Mutations in a minibinder designed against a YraN family protein

The target is a YraN family protein from an unclassified Acidimicrobium, possibly a single domain of it.

Target sequence: MVARNFRSKRGELDVVLIHGTVLVVCEVKARANNAFGFAAEAVTPAKQVKVRRATFDFVEHLRAHDAALHARIRSTRFDVATITGVQLEVLSNAF

Starting binder sequence: SVRRGYRELIRRTKDEYDKALLTAFVDMQIEKAVAAILGDPEGIRRAEDRYYDTATRIRENRKRRQRRRSQ

Predicted complex (target, then binder):
Amino acid sequence: MVARNFRSKRGELDVVLIHGTVLVVCEVKARANNAFGFAAEAVTPAKQVKVRRATFDFVEHLRAHDAALHARIRSTRFDVATITGVQLEVLSNAF
Amino acid sequence: SVRRGYRELIRRTKDEYDKALLTAFVDMQIEKAVAAILGDPEGIRRAEDRYYDTATRIRENRKRRQRRRSQ
């Protein structure tokens, strides 16, 4: 169960999925020296706040449009996926 | 996020083939993140394979356009 590119006035979520009863929100960032040569974006405290706010907006969107799916969520997890060149690594519960 | 950073880079990139390569790369990484979270290593390989096939096609199209312009 996947939502991609969720947007609200308060922020944007890269990857949102529900795995069992867990809402997984994953920020995807690049490290330095990736294939396209731009510096990695950090997931700063300010960005973490924006992600948490957008996640709240996503959950409210579910409550309004899919109450059964909303009711399945028992916990939320914030992961970070880091791109290095063509490789990707995921750190669960990153913040 | 990578999408925000890449979105700006894609917007500033003028060459259509470079834009397409960047877009395909970002899509691949999002697909890989989903597959990794779901514990689906085959999904990771499929995303990589799709990207390399797409990138090869984009680069070949660029070469054909360049040859026509040089003739």

All structures and outcomes described here are computed predictions, and none has been measured experimentally.

The first variant, K32D, alters the binder's second helix, where Lys32 hydrogen-bonds to the backbone of target Val86 and rests against Leu88. It is predicted to engage the target less strongly than the starting design, which remains the reference. The model cannot place this variant with confidence, so its contacts are unknown. Aspartate is short and cannot donate a hydrogen bond as lysine does, which may explain the decline.

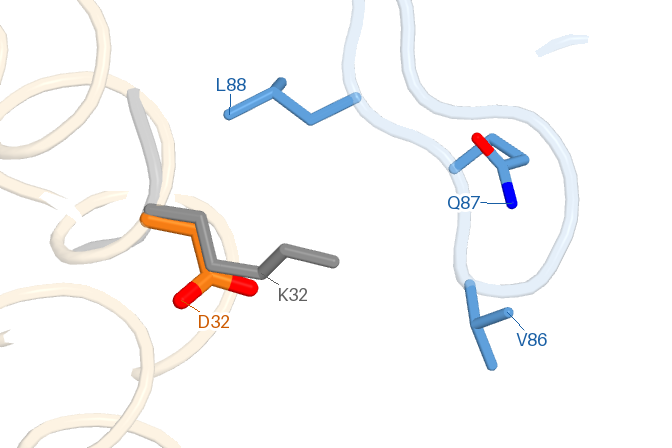
K32D near target Val86, Gln87 and Leu88, with the old side chain in gray, the new one in orange and target residues in blue. Only one of the repeated predictions is pictured each time, with dashes for its possible hydrogen bonds; the description keeps to bonds found in a majority of the models.

F25V, in the same helix, replaces a ring that packs against target Phe36, Ile83 and Val86. Predicted affinity holds steady, and the reference is unchanged. Val25 makes no consistent contact, and binder Ala33 loses target Leu88. The contacts do not explain why these losses cost so little.

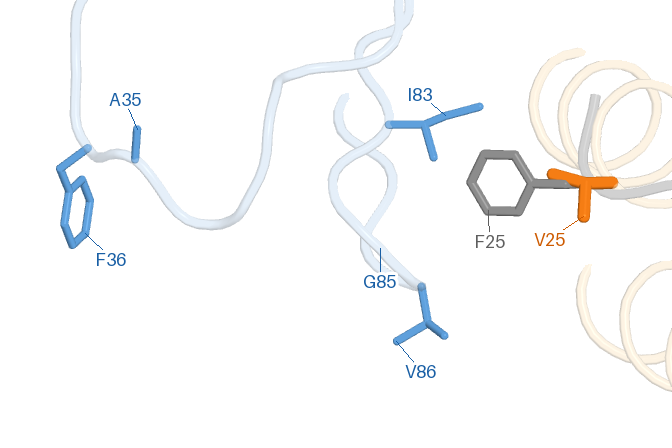
F25V with target Ala35, Phe36, Ile83, Gly85 and Val86.

V2L/F25L changes that phenylalanine along with Val2, a first-helix residue that forms a backbone hydrogen bond with target Val28 and touches Val28, Lys29 and Ile83. With both in place, the binder matches the reference in the model, and neither is retained. Leu2 keeps only the Val28 interactions, and Leu25 has no stable partner. The ring at position 25 again appears dispensable.

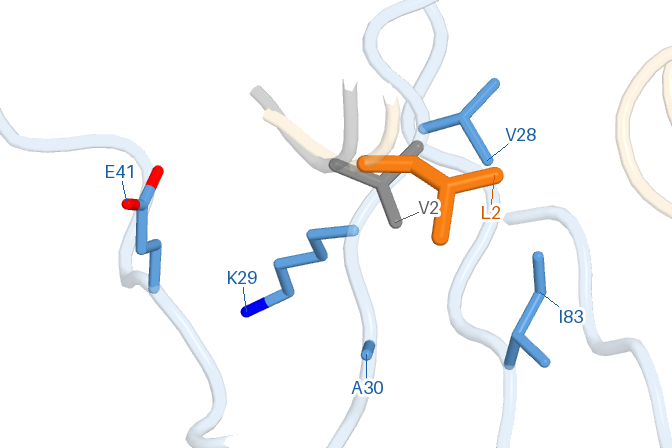
V2L with target Val28, Lys29, Ala30, Glu41 and Ile83.

A33T enlarges a second-helix alanine that touches target Leu88. The predicted affinity exceeds that of the reference, and this variant takes its place. Thr33 packs against target Cys26, Val28 and Ala81, while binder Val34 trades target Val2 for Ala3 and binder Leu38 leaves Leu17. The branched side chain probably fills space over the target's strands that alanine leaves empty.

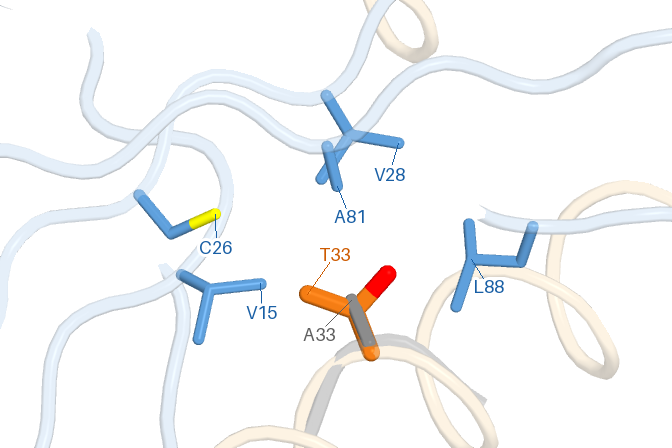
A33T with target Val15, Cys26, Val28, Ala81 and Leu88.

V2L/R3Y alters the start of the first helix, where Val2 now contacts only target Val28, and Arg3 lies against target Asn5 and Asp14, hydrogen-bonding to the Asp14 backbone. Predicted binding improves, and both mutations enter the reference. Leu2 adds a backbone hydrogen bond to Asp14. Tyr3 packs against target Arg4, Asn5 and Asp14 and hydrogen-bonds to Arg4, which also gains a salt bridge with binder Asp27. A neutral ring may suit the neighborhood of this arginine better than another positive charge, but neither mutation is tested alone.

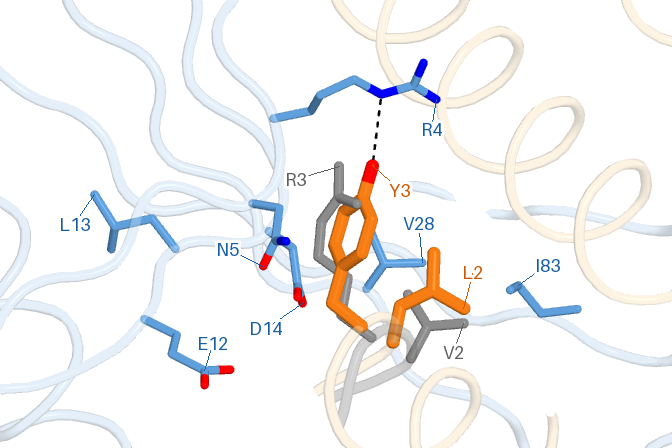
V2L/R3Y with target Arg4, Asn5, Glu12, Leu13, Asp14, Val28 and Ile83.

I30L/E48D pairs a change at second-helix Ile30, which packs against target Arg4 and Val15, with one at third-helix Glu48, which only grazes target Val86. The computed result is worse, and the pair is dropped. Leu30 keeps Arg4 but loses Val15, Asp48 has no lasting contact, and binder Leu2 loses its bond to target Asp14. Isoleucine's branching may fit the strand surface better, although the two effects cannot be separated.

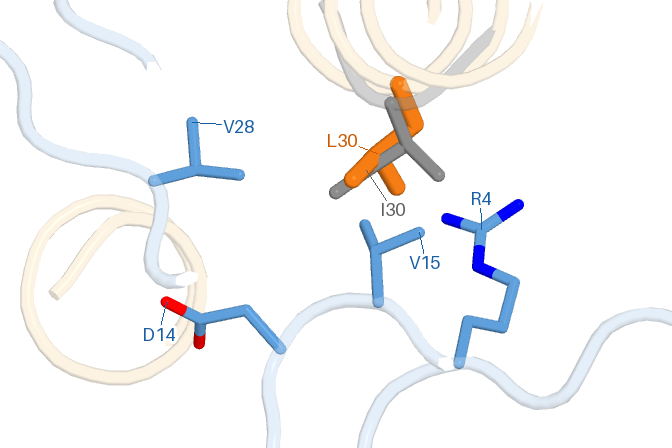
I30L with target Arg4, Asp14, Val15 and Val28.

I37A shortens a second-helix side chain that sits on target Leu17, Val24 and Cys26. The variant is expected to bind less strongly than the reference. Of these partners Ala37 keeps only Leu17, and its backbone gains a hydrogen bond to target Arg77. Neighboring binder residues pick up contacts, but these apparently cannot make up for uncovering a hydrophobic patch.

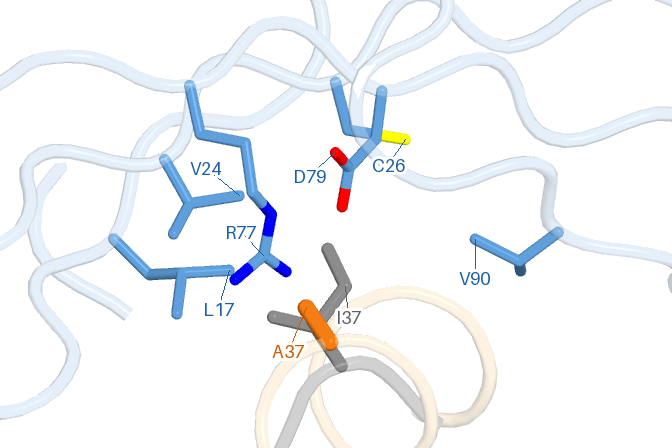
I37A with target Leu17, Val24, Cys26, Arg77, Asp79 and Val90.

M28F replaces a second-helix methionine that leans on target Val86. Modelled affinity declines. Phe28 finds no regular partner, binder Gln29 loses its hydrogen bond to the Val86 backbone, and binder Thr33 leaves target Cys26. The rigid ring may fit beside this loop less well than flexible methionine, disturbing its neighbors.

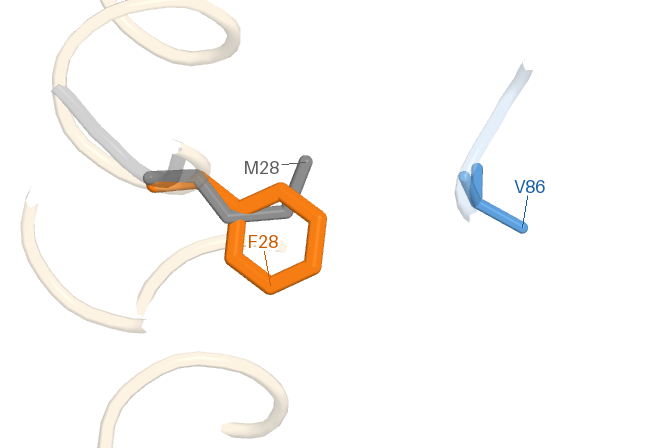
M28F with target Val86.

G5F adds a ring at a first-helix glycine that has no consistent target contact. The resulting binder underperforms the reference in the prediction. Phe5 reaches target Phe38, but the hydrogen bonds from binder Leu2 to target Asp14 and from binder Gln29 to target Val86 disappear. The added bulk seems to shift the binder at a cost greater than the new packing repays.

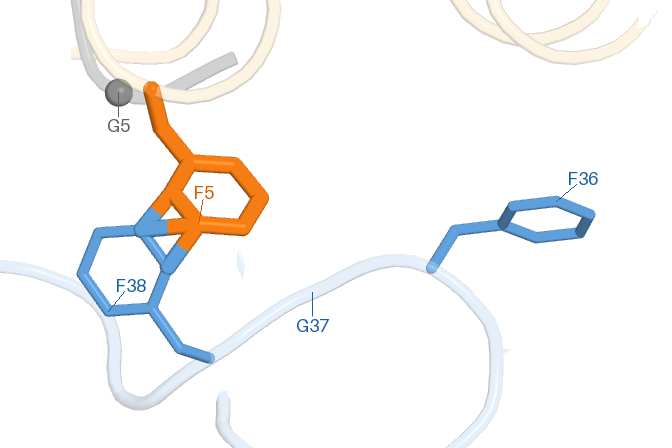
G5F with target Phe36, Gly37 and Phe38.

L2K introduces a charge at Leu2, which packs against target Val28 and forms backbone hydrogen bonds with Val28 and Asp14. Its predicted affinity trails far behind that of the reference. Lys2 keeps the Val28 interactions and extends to target Lys29 and Ala30, but the Asp14 bond is lost and binder Tyr3 no longer packs on target Arg4. A long, charged side chain is probably ill suited to this largely nonpolar site.

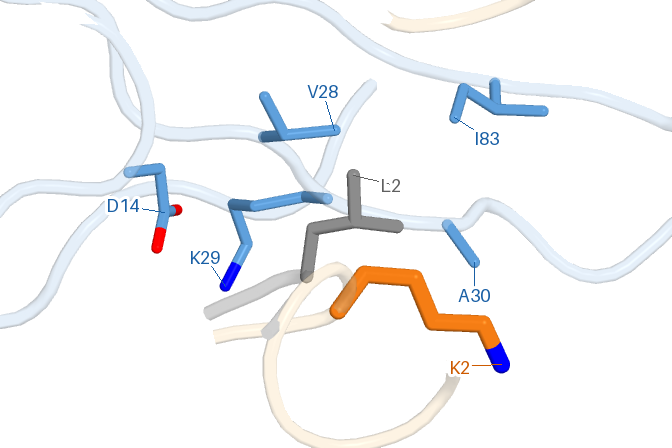
L2K with target Asp14, Val28, Lys29, Ala30 and Ile83.

R7F removes a first-helix arginine that forms a salt bridge with target Glu12 while lying close to the target's own Arg7. Predicted binding worsens. Phe7 packs against target Asn5, binder Tyr3 loses its hold on target Arg4, and binder Leu2 loses the Asp14 bond. The salt bridge appears to be worth more than relief from the nearby like charge.

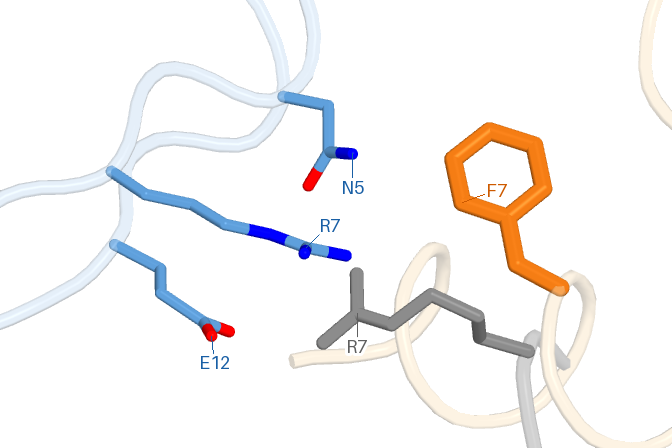
R7F with target Asn5, Arg7 and Glu12.

V34R substitutes a second-helix valine that packs against target Leu17. The modelled outcome is worse than the reference. Arg34 still touches Leu17 and reaches target Met1, but forms no salt bridge. The contacts show no clear loss, though an unpaired charge on a hydrophobic surface is a plausible cost.

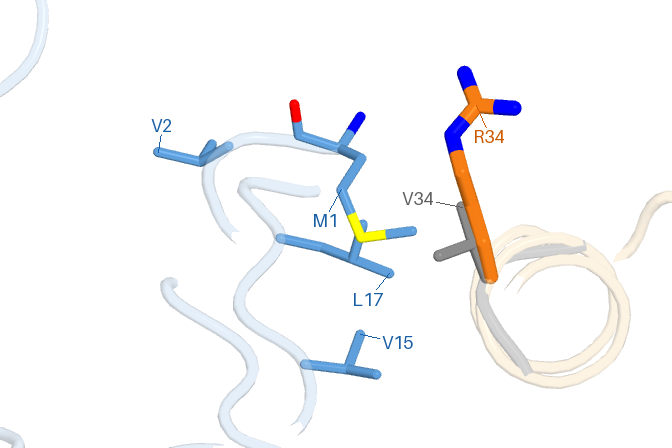
V34R with target Met1, Val2, Val15 and Leu17.

L9A trims a first-helix leucine that, in the reference, only brushes target Phe36. This variant is predicted to engage the target more strongly and becomes the reference. Ala9 itself makes only slight contact with Phe36 and Phe38. However, binder Leu2 now packs against target Phe38 and Ile83, and binder Leu22 also gains Phe38. The smaller side chain likely lets that ring settle against the two leucines.

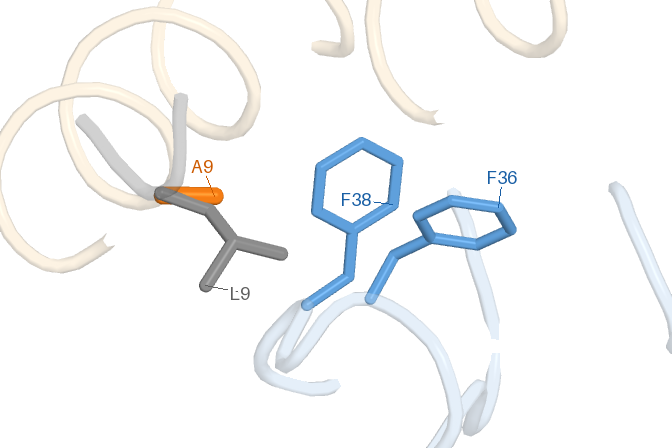
L9A with target Phe36 and Phe38.

L2Y places an aromatic residue at Leu2, which now packs against target Val28, Phe38 and Ile83 and retains both backbone hydrogen bonds. Predicted affinity falls sharply. Tyr2 keeps Val28 but contacts Lys29 and Ala30 in place of Phe38 and Ile83. Binder residues 2 and 3 lose their backbone bonds to target Asp14, and binder Leu22 loses target Phe36 and Phe38. Tyrosine appears too large for a site that accepts valine or leucine.

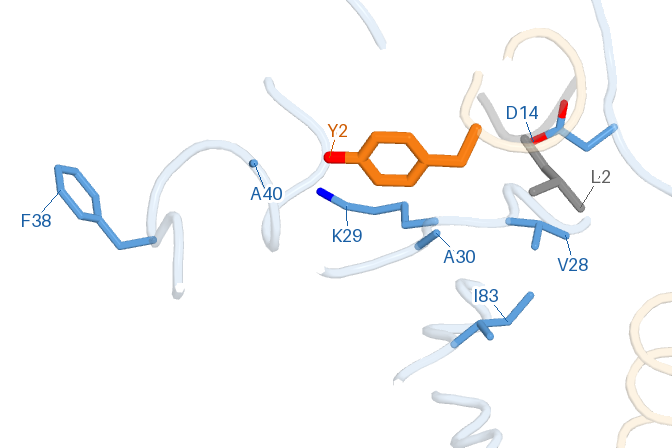
L2Y with target Asp14, Val28, Lys29, Ala30, Phe38, Ala40 and Ile83.

R4K exchanges one basic residue for another in the first helix, where binder Arg4 makes only glancing contact with target Glu12. The variant performs about as well as the reference in the model and is not carried forward. Lys4 forms a salt bridge with target Glu41, which may be too exposed to water to add much.

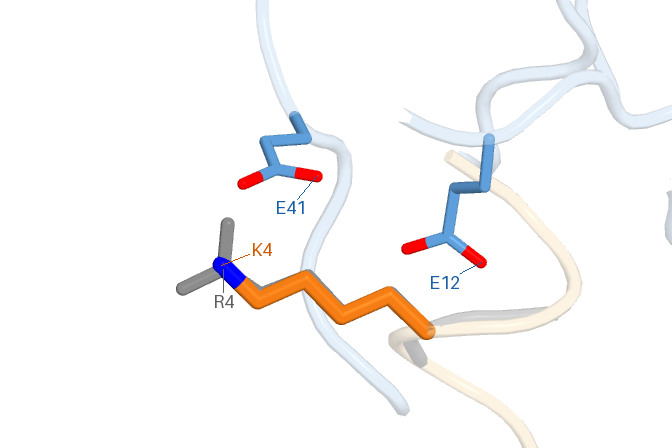
R4K with target Glu12 and Glu41.

R7Y/Q29V alters both main binding helices. Binder Arg7 pairs with target Glu12 and lies against target Arg7, while binder Gln29 packs on target Ile83 and hydrogen-bonds to the Val86 backbone. Computed affinity is far below that of the reference. Tyr7 hydrogen-bonds to target Arg4 and touches Asn5, and Val29 keeps only Ile83. The backbone bonds from binder residues 2 and 3 to target Asp14 also vanish. Losing the salt bridge probably contributes, as with R7F, but the share due to Q29V is unknown.

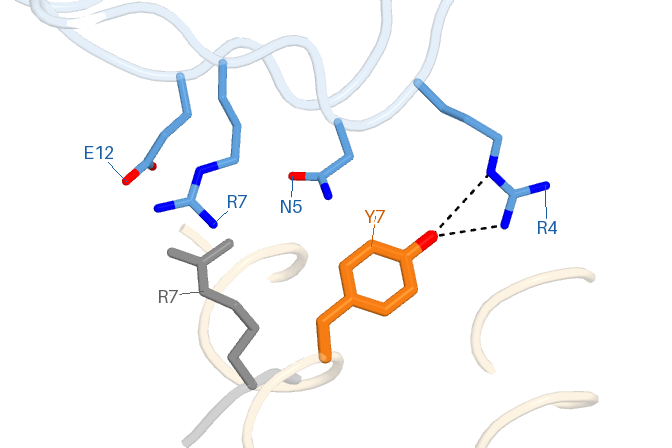
R7Y with target Arg4, Asn5, Arg7 and Glu12.

L22Q puts a polar amide in place of a second-helix leucine that packs against target Phe36 and Phe38. Predicted binding worsens greatly. Gln22 holds no stable contact, binder Leu2 loses Phe38, binder Phe25 loses Phe36, and binder Tyr3 loses its backbone bond to target Asp14. Leu22 therefore seems to organize the hydrophobic cluster around this target loop.

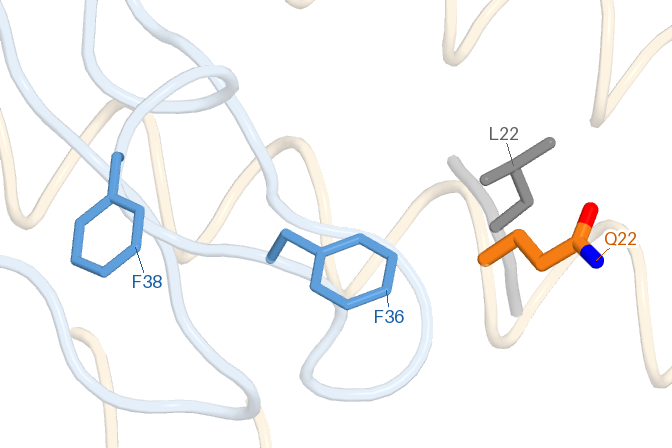
L22Q with target Phe36 and Phe38.

L2Y/T33S combines the tyrosine substitution at Leu2, whose side chain contacts target Val28, Phe38 and Ile83, with a smaller residue at Thr33, which covers target Val15, Cys26 and Val28. The prediction is much worse than for the reference. Tyr2 again loses Phe38 and the Asp14 bond, and Ser33 only skims target Val28, Ala81, Leu88 and Val90. Threonine's methyl group may matter for packing, but L2Y alone already causes a large decline, so the cost of T33S is unresolved.

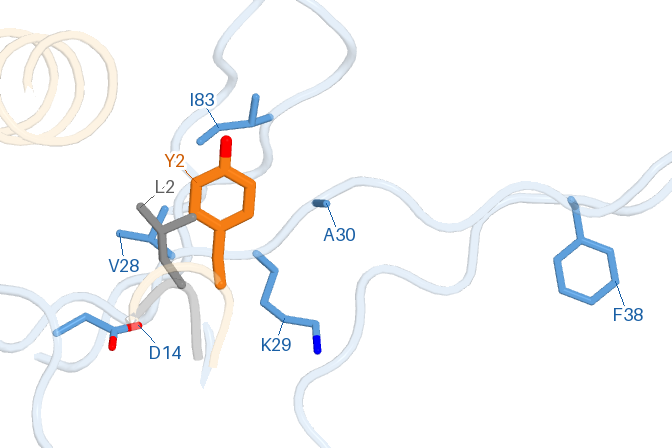
L2Y with target Asp14, Val28, Lys29, Ala30, Phe38 and Ile83.

S1R changes the binder's N-terminal serine, which hydrogen-bonds to target Asp14 and, through its backbone, to Glu27 and Glu41. The variant is predicted to bind far less strongly than the reference. Arg1 loses these bonds and lies against the like-charged target Lys47, while binder Leu2 loses target Asp14, Phe38 and Ile83. Although the site is acidic, arginine is probably too large to seat the terminus in it.

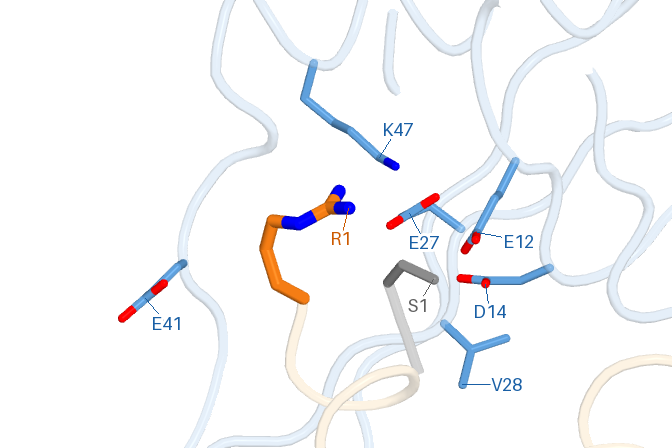
S1R with target Glu12, Asp14, Glu27, Val28, Glu41 and Lys47.

The best design carries V2L/R3Y/L9A/A33T. It is predicted to bind far better than the starting design, and its interface is modelled with confidence.

Final binder sequence: SLYRGYREAIRRTKDEYDKALLTAFVDMQIEKTVAAILGDPEGIRRAEDRYYDTATRIRENRKRRQRRRSQ

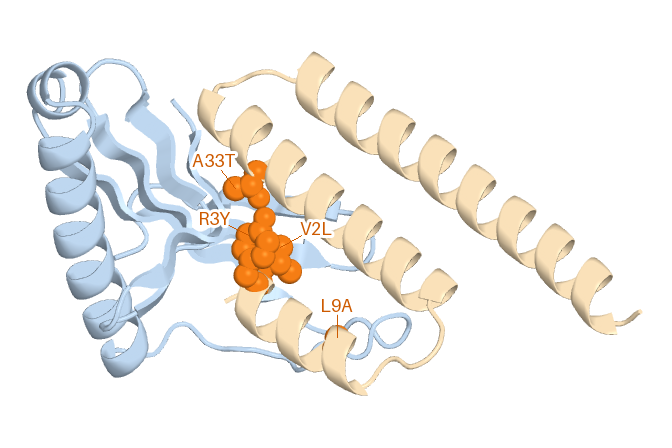
The final complex, with the target in pale blue, the binder in pale orange and side chains that differ from the start as orange spheres.

The predictions favor a binder whose N-terminus fits closely among target Asp14, Glu27 and Glu41, with a small polar residue such as serine at position 1. A medium aliphatic residue at position 2 accompanies backbone pairing with target Val28. Tyr3, introduced together with Leu2, lies against target Arg4 and Asn5, and binder Arg7 supplies a positive partner for target Glu12. Around target Phe36 and Phe38, the predictions favor leucine at binder position 22 and small residues at 5 and 9, while position 25 tolerates smaller hydrophobic side chains.

Along the second helix, the favored residues are Thr33, Val34 and Ile37 over the target's hydrophobic strands, and Met28 and Lys32 beside target Val86. Ile30 and Gln29 also appear useful, though each is changed only as part of a pair. The predictions argue against bulk at binder positions 1, 2, 5 and 28, a positive charge at 2 or 34, aspartate at 32, a polar residue at 22, truncation at 37 and loss of the Glu12 salt bridge.